# Mutating a nanobody against yeast EUG1

The target is the thioredoxin domain of protein disulfide-isomerase EUG1 from Saccharomyces cerevisiae.

Target sequence: YREGTAKPIVKSEEIPKEQKSNVYKIVGKTHDDIVHDDDKDVLVKYYATWCIHSKRFAPIYEEIANVLASDESVRDKILIAEVDSGANDILSFPVTGYPTIALYPAGNNSKPIIFNKIRNLEDVFEFIKESGT

Starting nanobody, numbered sequentially along the chain: QVQLQESGGGLVQAGGSLRLSCAASGSSSRFILMGWYRQAPGKEREFVAGIASDGGAFYADSVKGRFTISRDNDTVYLQMNSLKPEDTAVYYCAASKLGGIRYLRQAKYWGQGTQVTVSS

Structure prediction before any mutation:
Amino acid sequence: YREGTAKPIVKSEEIPKEQKSNVYKIVGKTHDDIVHDDDKDVLVKYYATWCIHSKRFAPIYEEIANVLASDESVRDKILIAEVDSGANDILSFPVTGYPTIALYPAGNNSKPIIFNKIRNLEDVFEFIKESGT
Amino acid sequence: QVQLQESGGGLVQAGGSLRLSCAASGSSSRFILMGWYRQAPGKEREFVAGIASDGGAFYADSVKGRFTISRDNDTVYLQMNSLKPEDTAVYYCAASKLGGIRYLRQAKYWGQGTQVTVSS
């Protein structure tokens, strides 16, 4: 009950040495440094491994990332990322449901824009175009 | 504006040691990954060592056991021991806002390079 240490436990996975997918894996201790990028829009999927809606969306999200990574005109202007909310504490943006898809426009140092349309490739691309920079 | 400045290069005899430093400035957020590449005359640039913001370090096979990378906030260091003539190269510091080795190779921010010359 004593809090004299000043070492609160904030859960995070280890920073991966390799990123094997075009969906960038964010961990708790890297989240705020990554999403507030001056040059790139950052789209983040906040998911839970136990959530069926997250599981069903995962292959679509992977395809979105692959399409954008293959397009030289945009691949350096947007990052497609995800974070496992069960394994990582994200104190700056408390998530109320899974999956949550949020866009951090380039230069944004505040709240992201929440995606609230149907989780498909076309609607996510339109969201990126309308809400991104 | 982000700037990376290397120092610590020079001429050393084989078996000797050098310590490279690279100071990063001008960024509003910390770099997730910093590291070193090197390029010898007539060869492609190759990865040497990298270190993540949590201290996780990784090395090219050719330098494991001889080189140690370390980091203090915005400054990265490369301790190079048991130097060989084949270590002769320009050493470049790189920094990335993203983790993962592939993002260090693709890094936006590079230093000007510092020459390391190992004589036999």
């Amino acid at each position: 009950y004593r809090e004299g240490t000043a070492k609160p436990i904030v859960k995070s996975e280890e920073i991966p040495k390799e990123q094997k997918s075009n969906v960038y894996k964010i961990v708790g201790k890297t989240h705020d440094d990554i999403v507030h990028d001056d040059d790139k829009d950052v789209l983040v999927k906040y998911y839970a491994t136990w959530c069926i809606h997250s599981k069903r969306f995962a292959p679509i999200y992977e395809e979105i990332a692959n399409v954008l990574a293959s397009d030289e005109s945009v691949r350096d202007k947007i990052l497609i990322a995800e974070v496992d909310s069960g394994a990582n504490d994200i104190l700056s943006f408390p998530v109320t449901g899974y999956p949550t898809i949020a866009l951090y426009p380039a230069g944004n140092n505040s709240k992201p824009i929440i995606f609230n349309k149907i989780r498909n490739l076309e609607d996510v691309f339109e969201f990126i175009k309308e809400s991104g920079t | 504006q982000v700037q990376l400045q290397e120092s610590g290069g020079g001429l050393v005899q084989a078996g000797g040691s050098l310590r490279l430093s690279c100071a990063a400035s001008g960024s509003s957020s910390r770099f997730i990954l910093m590291g070193w590449y090197r390029q010898a005359p007539g060869k492609e640039r190759e990865f040497v060592a990298g270190i993540a913001s949590d201290g996780g370090a990784f090395y090219a096979d050719s330098v494991k056991g001889r080189f140690t990378i370390s980091r203090d906030n915005d400054t990265v260091y490369l301790q190079m021991n048991s130097l060989k003539p084949e270590d002769t190269a320009v050493y470049y510091c790189a920094a990335s806002k993203l983790g993962g080795i592939r993002y260090l190779r693709q890094a936006k921010y590079w230093g000007q390079g510092t020459q390391v010359t190992v004589s036999s």

Every structure and outcome here is a computed prediction, and none comes from an experiment.

## Polar contacts across the CDRs

The first mutant changes the binder's Ser28 to Asp, Asp54 to Trp and Gly99 to Arg. Ser28, in CDR1, hydrogen-bonds to target Asp38. Asp54, in CDR2, rests against target Ile15 and Lys29, forming a salt bridge with the lysine. Gly99, in CDR3, hydrogen-bonds through its backbone to target Tyr24.

Carrying these mutations, the binder is predicted to bind far worse than the start, which remains the working design. It can no longer be placed reliably on the target, so its new contacts are unknown, and no single mutation can be blamed.

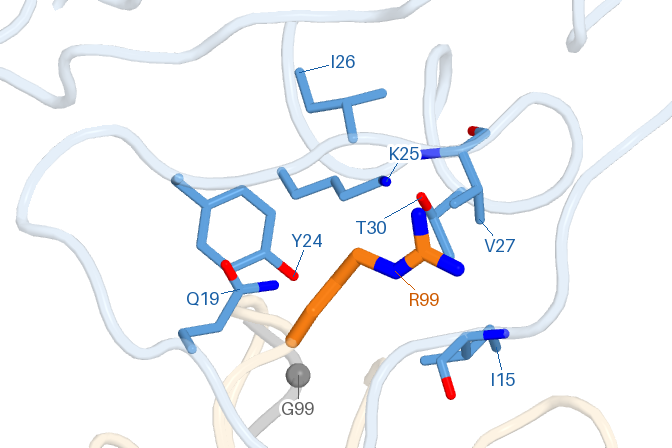
Gly99 to Arg, overlaid on the earlier pose, with the old residue in gray, the new side chain in orange and target residues including Ile15, Gln19 and Tyr24 in blue. Only one of the repeated predictions is pictured each time, with dashes for its possible hydrogen bonds; some don't hold up in repeat predictions, and the text doesn't count them.

The next mutant changes only Asp54 to Thr, replacing the acid paired with target Lys29. Introduce it and the result is a large decline in predicted binding. No dependable arrangement of the complex emerges. Threonine is uncharged, so losing the salt bridge is a likely cause.

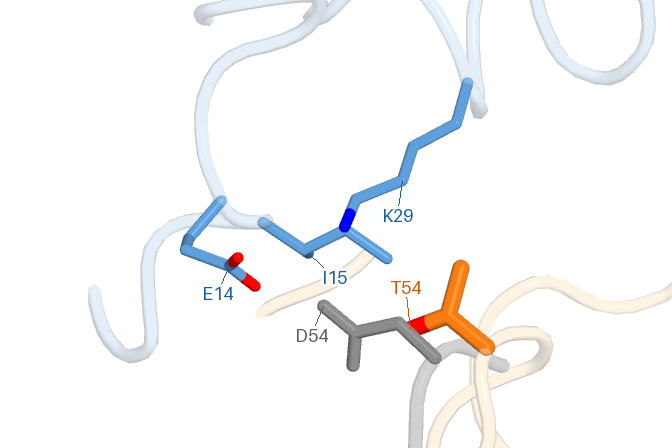
Asp54 to Thr, with target Glu14, Ile15 and Lys29.

Ser29 to Val, Tyr103 to Leu and Lys108 to Glu come together. In CDR1, Ser29 grazes target Asp33. In CDR3, Tyr103 lies against target Gln19 and Tyr24, and Lys108 forms a salt bridge with target Asp39.

When these mutations are introduced, the modelled complex is much weaker. Its geometry is uncertain. Losing the aromatic ring or putting an acid near target Asp39 could each hurt, but the effects cannot be separated.

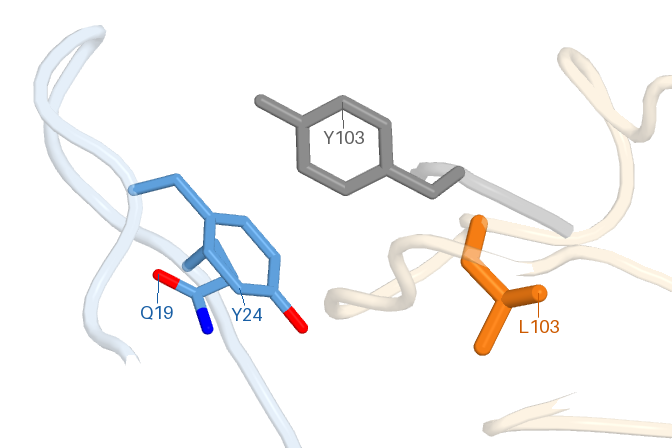
Tyr103 to Leu, overlaid on the earlier pose, with target Gln19 and Tyr24.

## The target's acidic stretch, Asp37 to Asp39

Lys108 to Asn puts a shorter, neutral side chain where the binder pairs with target Asp39. The prediction flags a possible loss of affinity. Asn108 keeps no steady contact with the target, suggesting that lysine's reach and charge are useful in this design.

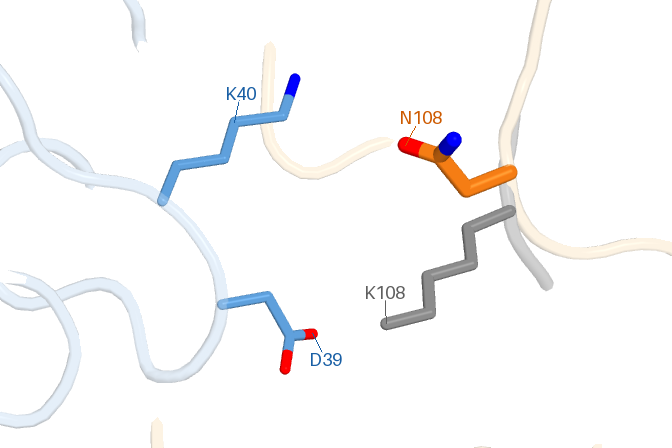
Lys108 to Asn, with target Asp39 and Lys40.

Ser28 to Thr adds a methyl group to the CDR1 residue that hydrogen-bonds to target Asp38. Applied to the working design, it is roughly neutral for predicted binding and is not kept. Thr28 only brushes the aspartate, so the original hydrogen bond probably contributes little.

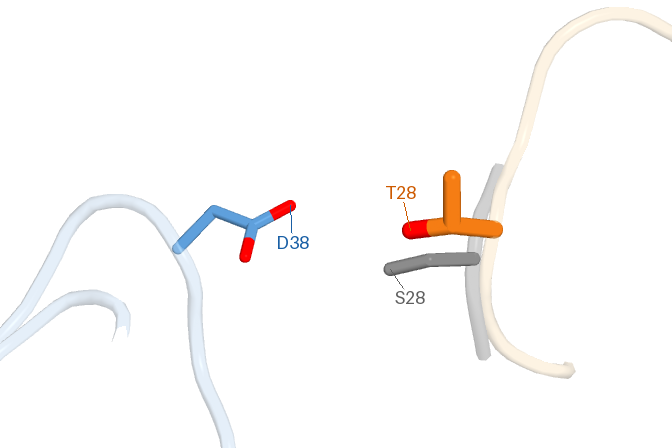
Ser28 to Thr, with target Asp38.

Lys97 to Met removes the charge from a CDR3 residue in marginal contact with target Ile34 and Asp37. With methionine here, the binder is expected to bind worse than the working design. Its position on the target becomes unclear. Such faint contacts hardly explain the loss, though lysine may attract the acidic stretch from a distance.

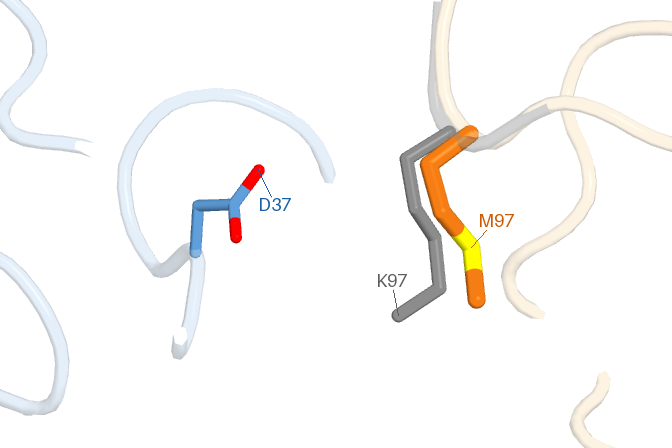
Lys97 to Met, with target Asp37.

## The target helix and its surroundings

Leu98 to Val shortens a CDR3 side chain nestled among target Tyr24 in a loop, Ile34 in a helix and Leu79 in a strand. Make this change and computed binding falls steeply. The mutant has no trustworthy placement. Valine is also hydrophobic, but it branches nearer the backbone and probably cannot fill the same space.

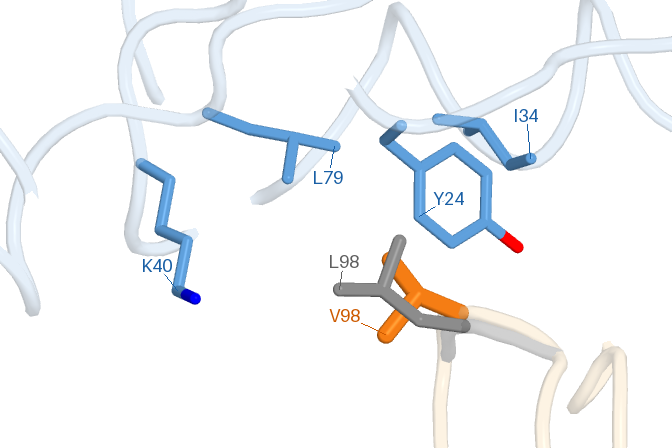
Leu98 to Val, with target Tyr24, Ile34, Lys40 and Leu79.

The next mutant combines Ser53 to Asp, Lys97 to Ala and Arg102 to Pro. Ser53, in CDR2, skims target Ile15. In CDR3, Lys97 lightly meets target Ile34 and Asp37, while Arg102 hydrogen-bonds to target Asn22.

When all three are introduced, the predicted complex is far weaker. New contacts cannot be assigned. Each mutation makes the binder's net charge more negative against a target rich in acids, and proline may also distort CDR3, but neither explanation is isolated.

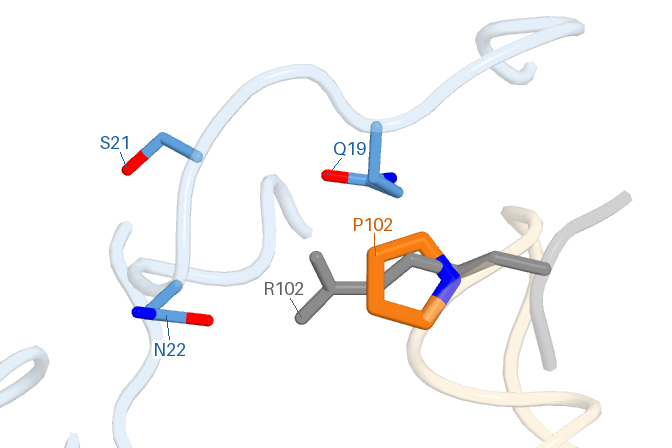
Arg102 to Pro, with target Gln19, Ser21 and Asn22.

Ser53 to Tyr puts a large aromatic residue where serine only just reaches target Ile15. The prediction points to a possible affinity gain, and this mutant becomes the working design.

Tyr53 lies against target Ile15, Thr30 and Asp33, and hydrogen-bonds to Asp33 and the backbone of Lys29. Elsewhere, binder Arg102 gains a hydrogen bond to the backbone of target Ser21, while binder Ile32 loses contact with target Asp33. Tyrosine probably suits this partly polar surface because its ring spans the gap between loop and helix while its hydroxyl can both donate and accept hydrogen bonds.

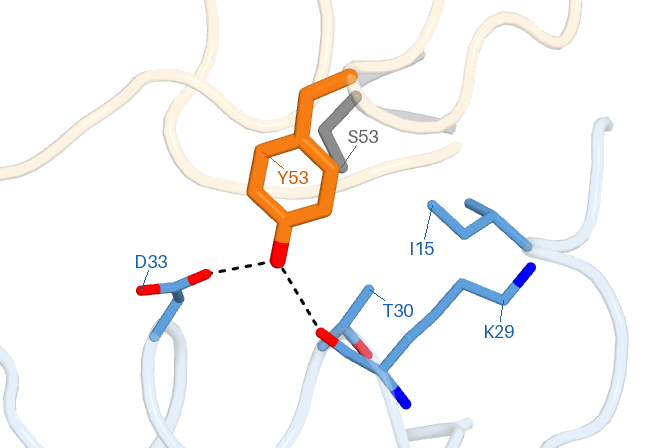
Ser53 to Tyr, with target Ile15, Lys29, Thr30 and Asp33.

## Along the target loop, Glu14 to Tyr24

Gly99 to Leu, Gly100 to Arg and Tyr103 to Trp all enlarge CDR3. The Gly99 backbone hydrogen-bonds to target Tyr24, Gly100 runs lightly along target Pro16 through Gln19, and Tyr103 leans on target Gln19 and Tyr24.

Applied to the working design, this set strongly disfavors predicted binding. The binder finds no convincing position. Crowding against the target loop is plausible, although any of the three could be responsible.

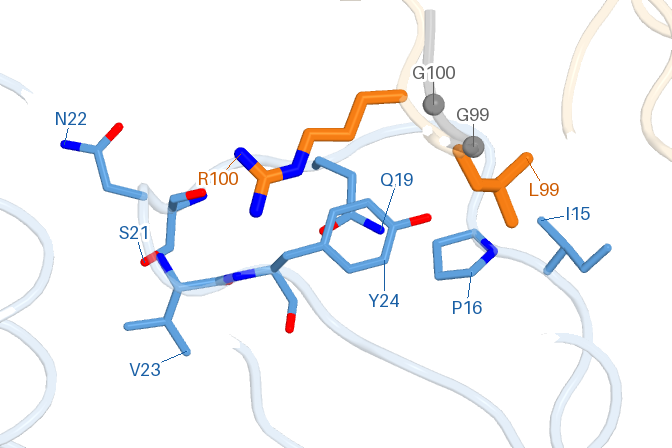
Gly99 to Leu and Gly100 to Arg, overlaid on the earlier pose, with target residues including Ile15, Pro16, Gln19 and Tyr24.

Asp54 to His replaces the CDR2 acid that touches target Ile15 and pairs with target Lys29. Carrying histidine, the binder is predicted to bind much worse than the working design. The complex is too uncertain to yield contacts. Tryptophan, threonine and histidine all lack the negative charge, which supports the salt bridge as the feature that matters.

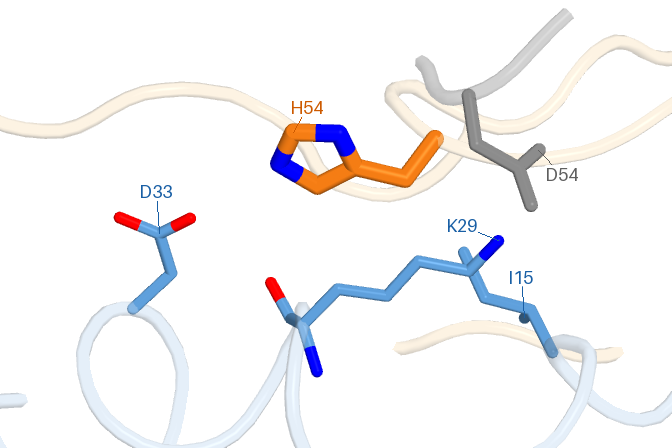
Asp54 to His, with target Ile15, Lys29 and Asp33.

Gly99 to Asn adds a polar side chain where the binder's backbone hydrogen-bonds to target Tyr24. Introduce it and modelled binding drops sharply, so glycine stays.

Asn99 retains that backbone bond, touches target Ile15, and adds hydrogen bonds to target Tyr24 and the Pro16 backbone. These contacts do not explain the loss. Glycine may permit a backbone shape or close approach that asparagine, leucine and arginine all make costly.

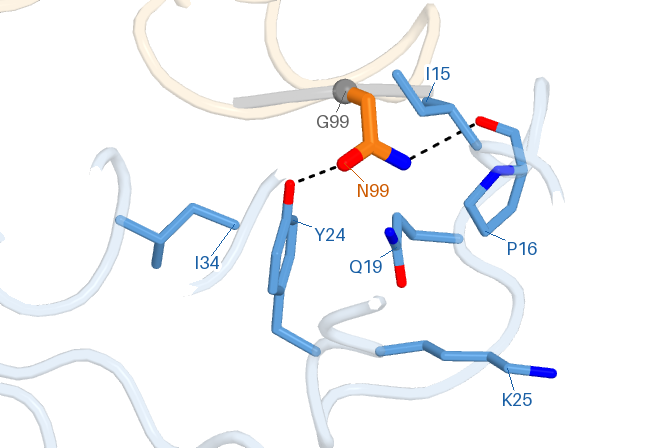
Gly99 to Asn, with target residues including Ile15, Pro16 and Tyr24.

Ala52 to Leu extends a small CDR2 side chain resting on target Ile15. When it is introduced, the computed complex is tighter, and the mutation joins Tyr53 in the working design.

Leu52 reaches both Ile15 and Lys17 of the target. Binder Ala57 gains a backbone hydrogen bond to target Lys17, and binder Arg102 settles against target Gln19, while binder Asp54 loses its packing with target Lys29 but keeps the salt bridge. Leucine probably buries more nonpolar surface, including the hydrocarbon stem of Lys17.

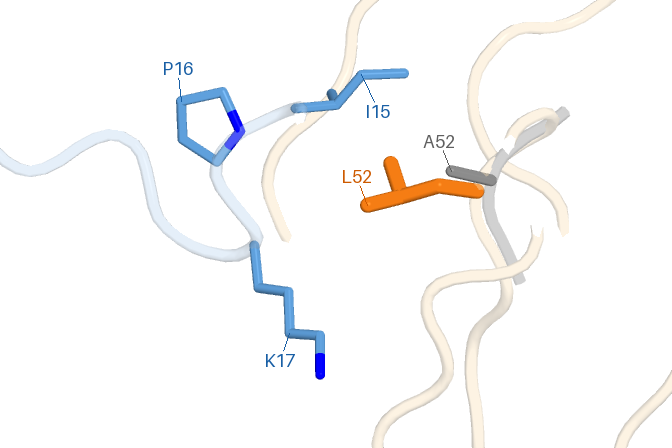
Ala52 to Leu, with target Ile15, Pro16 and Lys17.

Leu33 to Ala, Ala57 to Asp and Ile101 to Glu arrive together. Binder Leu33, in CDR1, has no persistent target contact. Ala57 in CDR2 and Ile101 in CDR3 both hydrogen-bond through their backbones to target Lys17, the latter to its backbone.

Here the prediction signals a possible gain in affinity, and all three enter the working design. The mutated positions keep the same contacts. Binder Asp54 gains a hydrogen bond to the backbone of target Ile15, and binder Arg102 loses its packing against target Gln19. The new acids may complement the charge of target Lys17, but neither forms a salt bridge with it, and no one mutation can take the credit.

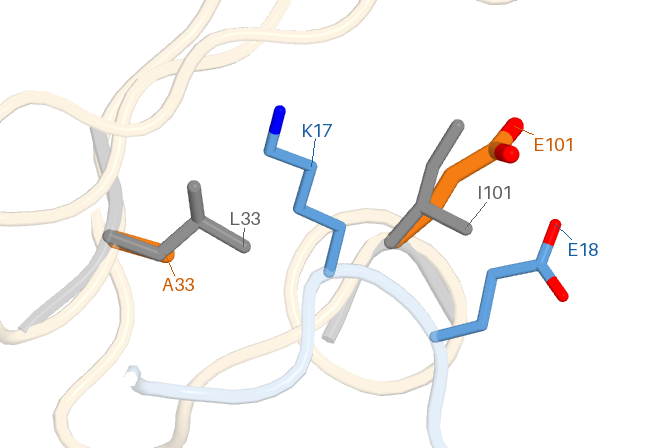
Ile101 to Glu and Leu33 to Ala, with target Lys17 and Glu18.

Leu52 to Lys places a positive charge where leucine lies against target Ile15 and Lys17. Applied to the working design, it heavily disfavors predicted binding and is dropped.

Lys52 still touches target Ile15 and hydrogen-bonds to its backbone, but loses Lys17. Binder Asp54 gives up its hydrogen bond to Ile15 and sits near the like charge of target Glu14. Binder Ile32 and Tyr53 lose packing with target Ile34 and Asp33, respectively. Repulsion from target Lys17 may be unsettling the neighboring contacts.

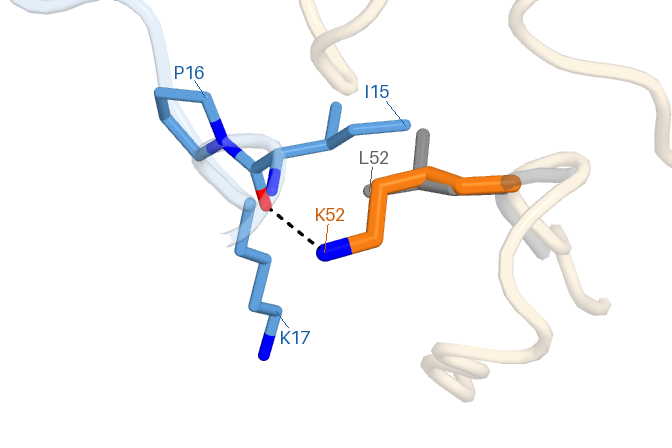
Leu52 to Lys, with target Ile15, Pro16 and Lys17.

## The whole interface

The best design carries Leu33 to Ala, Ala52 to Leu, Ser53 to Tyr, Ala57 to Asp and Ile101 to Glu. It is predicted to bind far better than the start, with a confidently modelled interface.

Final sequence: QVQLQESGGGLVQAGGSLRLSCAASGSSSRFIAMGWYRQAPGKEREFVAGILYDGGDFYADSVKGRFTISRDNDTVYLQMNSLKPEDTAVYYCAASKLGGERYLRQAKYWGQGTQVTVSS

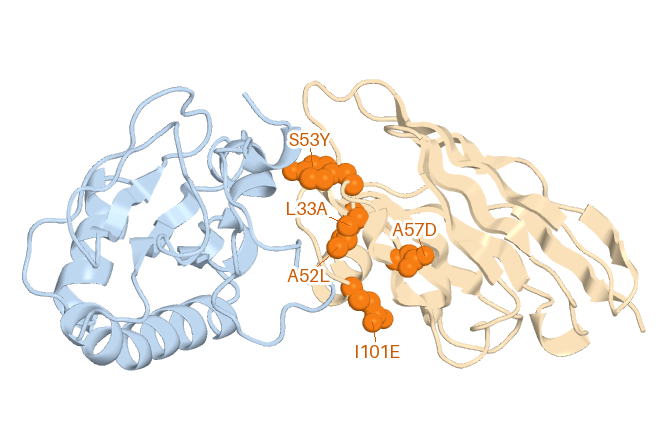
The final complex, with the target in pale blue, the binder in pale orange and side chains that differ from the start as orange spheres.

In CDR2, the predictions favor a sizeable nonpolar residue, Leu52, against target Ile15 and Lys17, a hydrogen-bonding aromatic, Tyr53, against the helix, and an acid, Asp54, opposite target Lys29. In CDR3, they favor Leu98 reaching target Tyr24, Ile34 and Leu79, with glycine at 99 and lysine at 97. Binder Ala33, Asp57 and Glu101 are supported only as a group.

The final model also pairs binder Arg30 with target Asp33 and uses binder Ile32, Phe58, Arg102 and Tyr103, none of them tested alone. Lysine is favored over asparagine at binder position 108, although its salt bridge is not among the final contacts.

The predictions argue against removing the binder's charge at 54, shortening Leu98, adding a side chain at 99 or placing a positive charge at 52, even when the replacement offers new hydrogen bonds.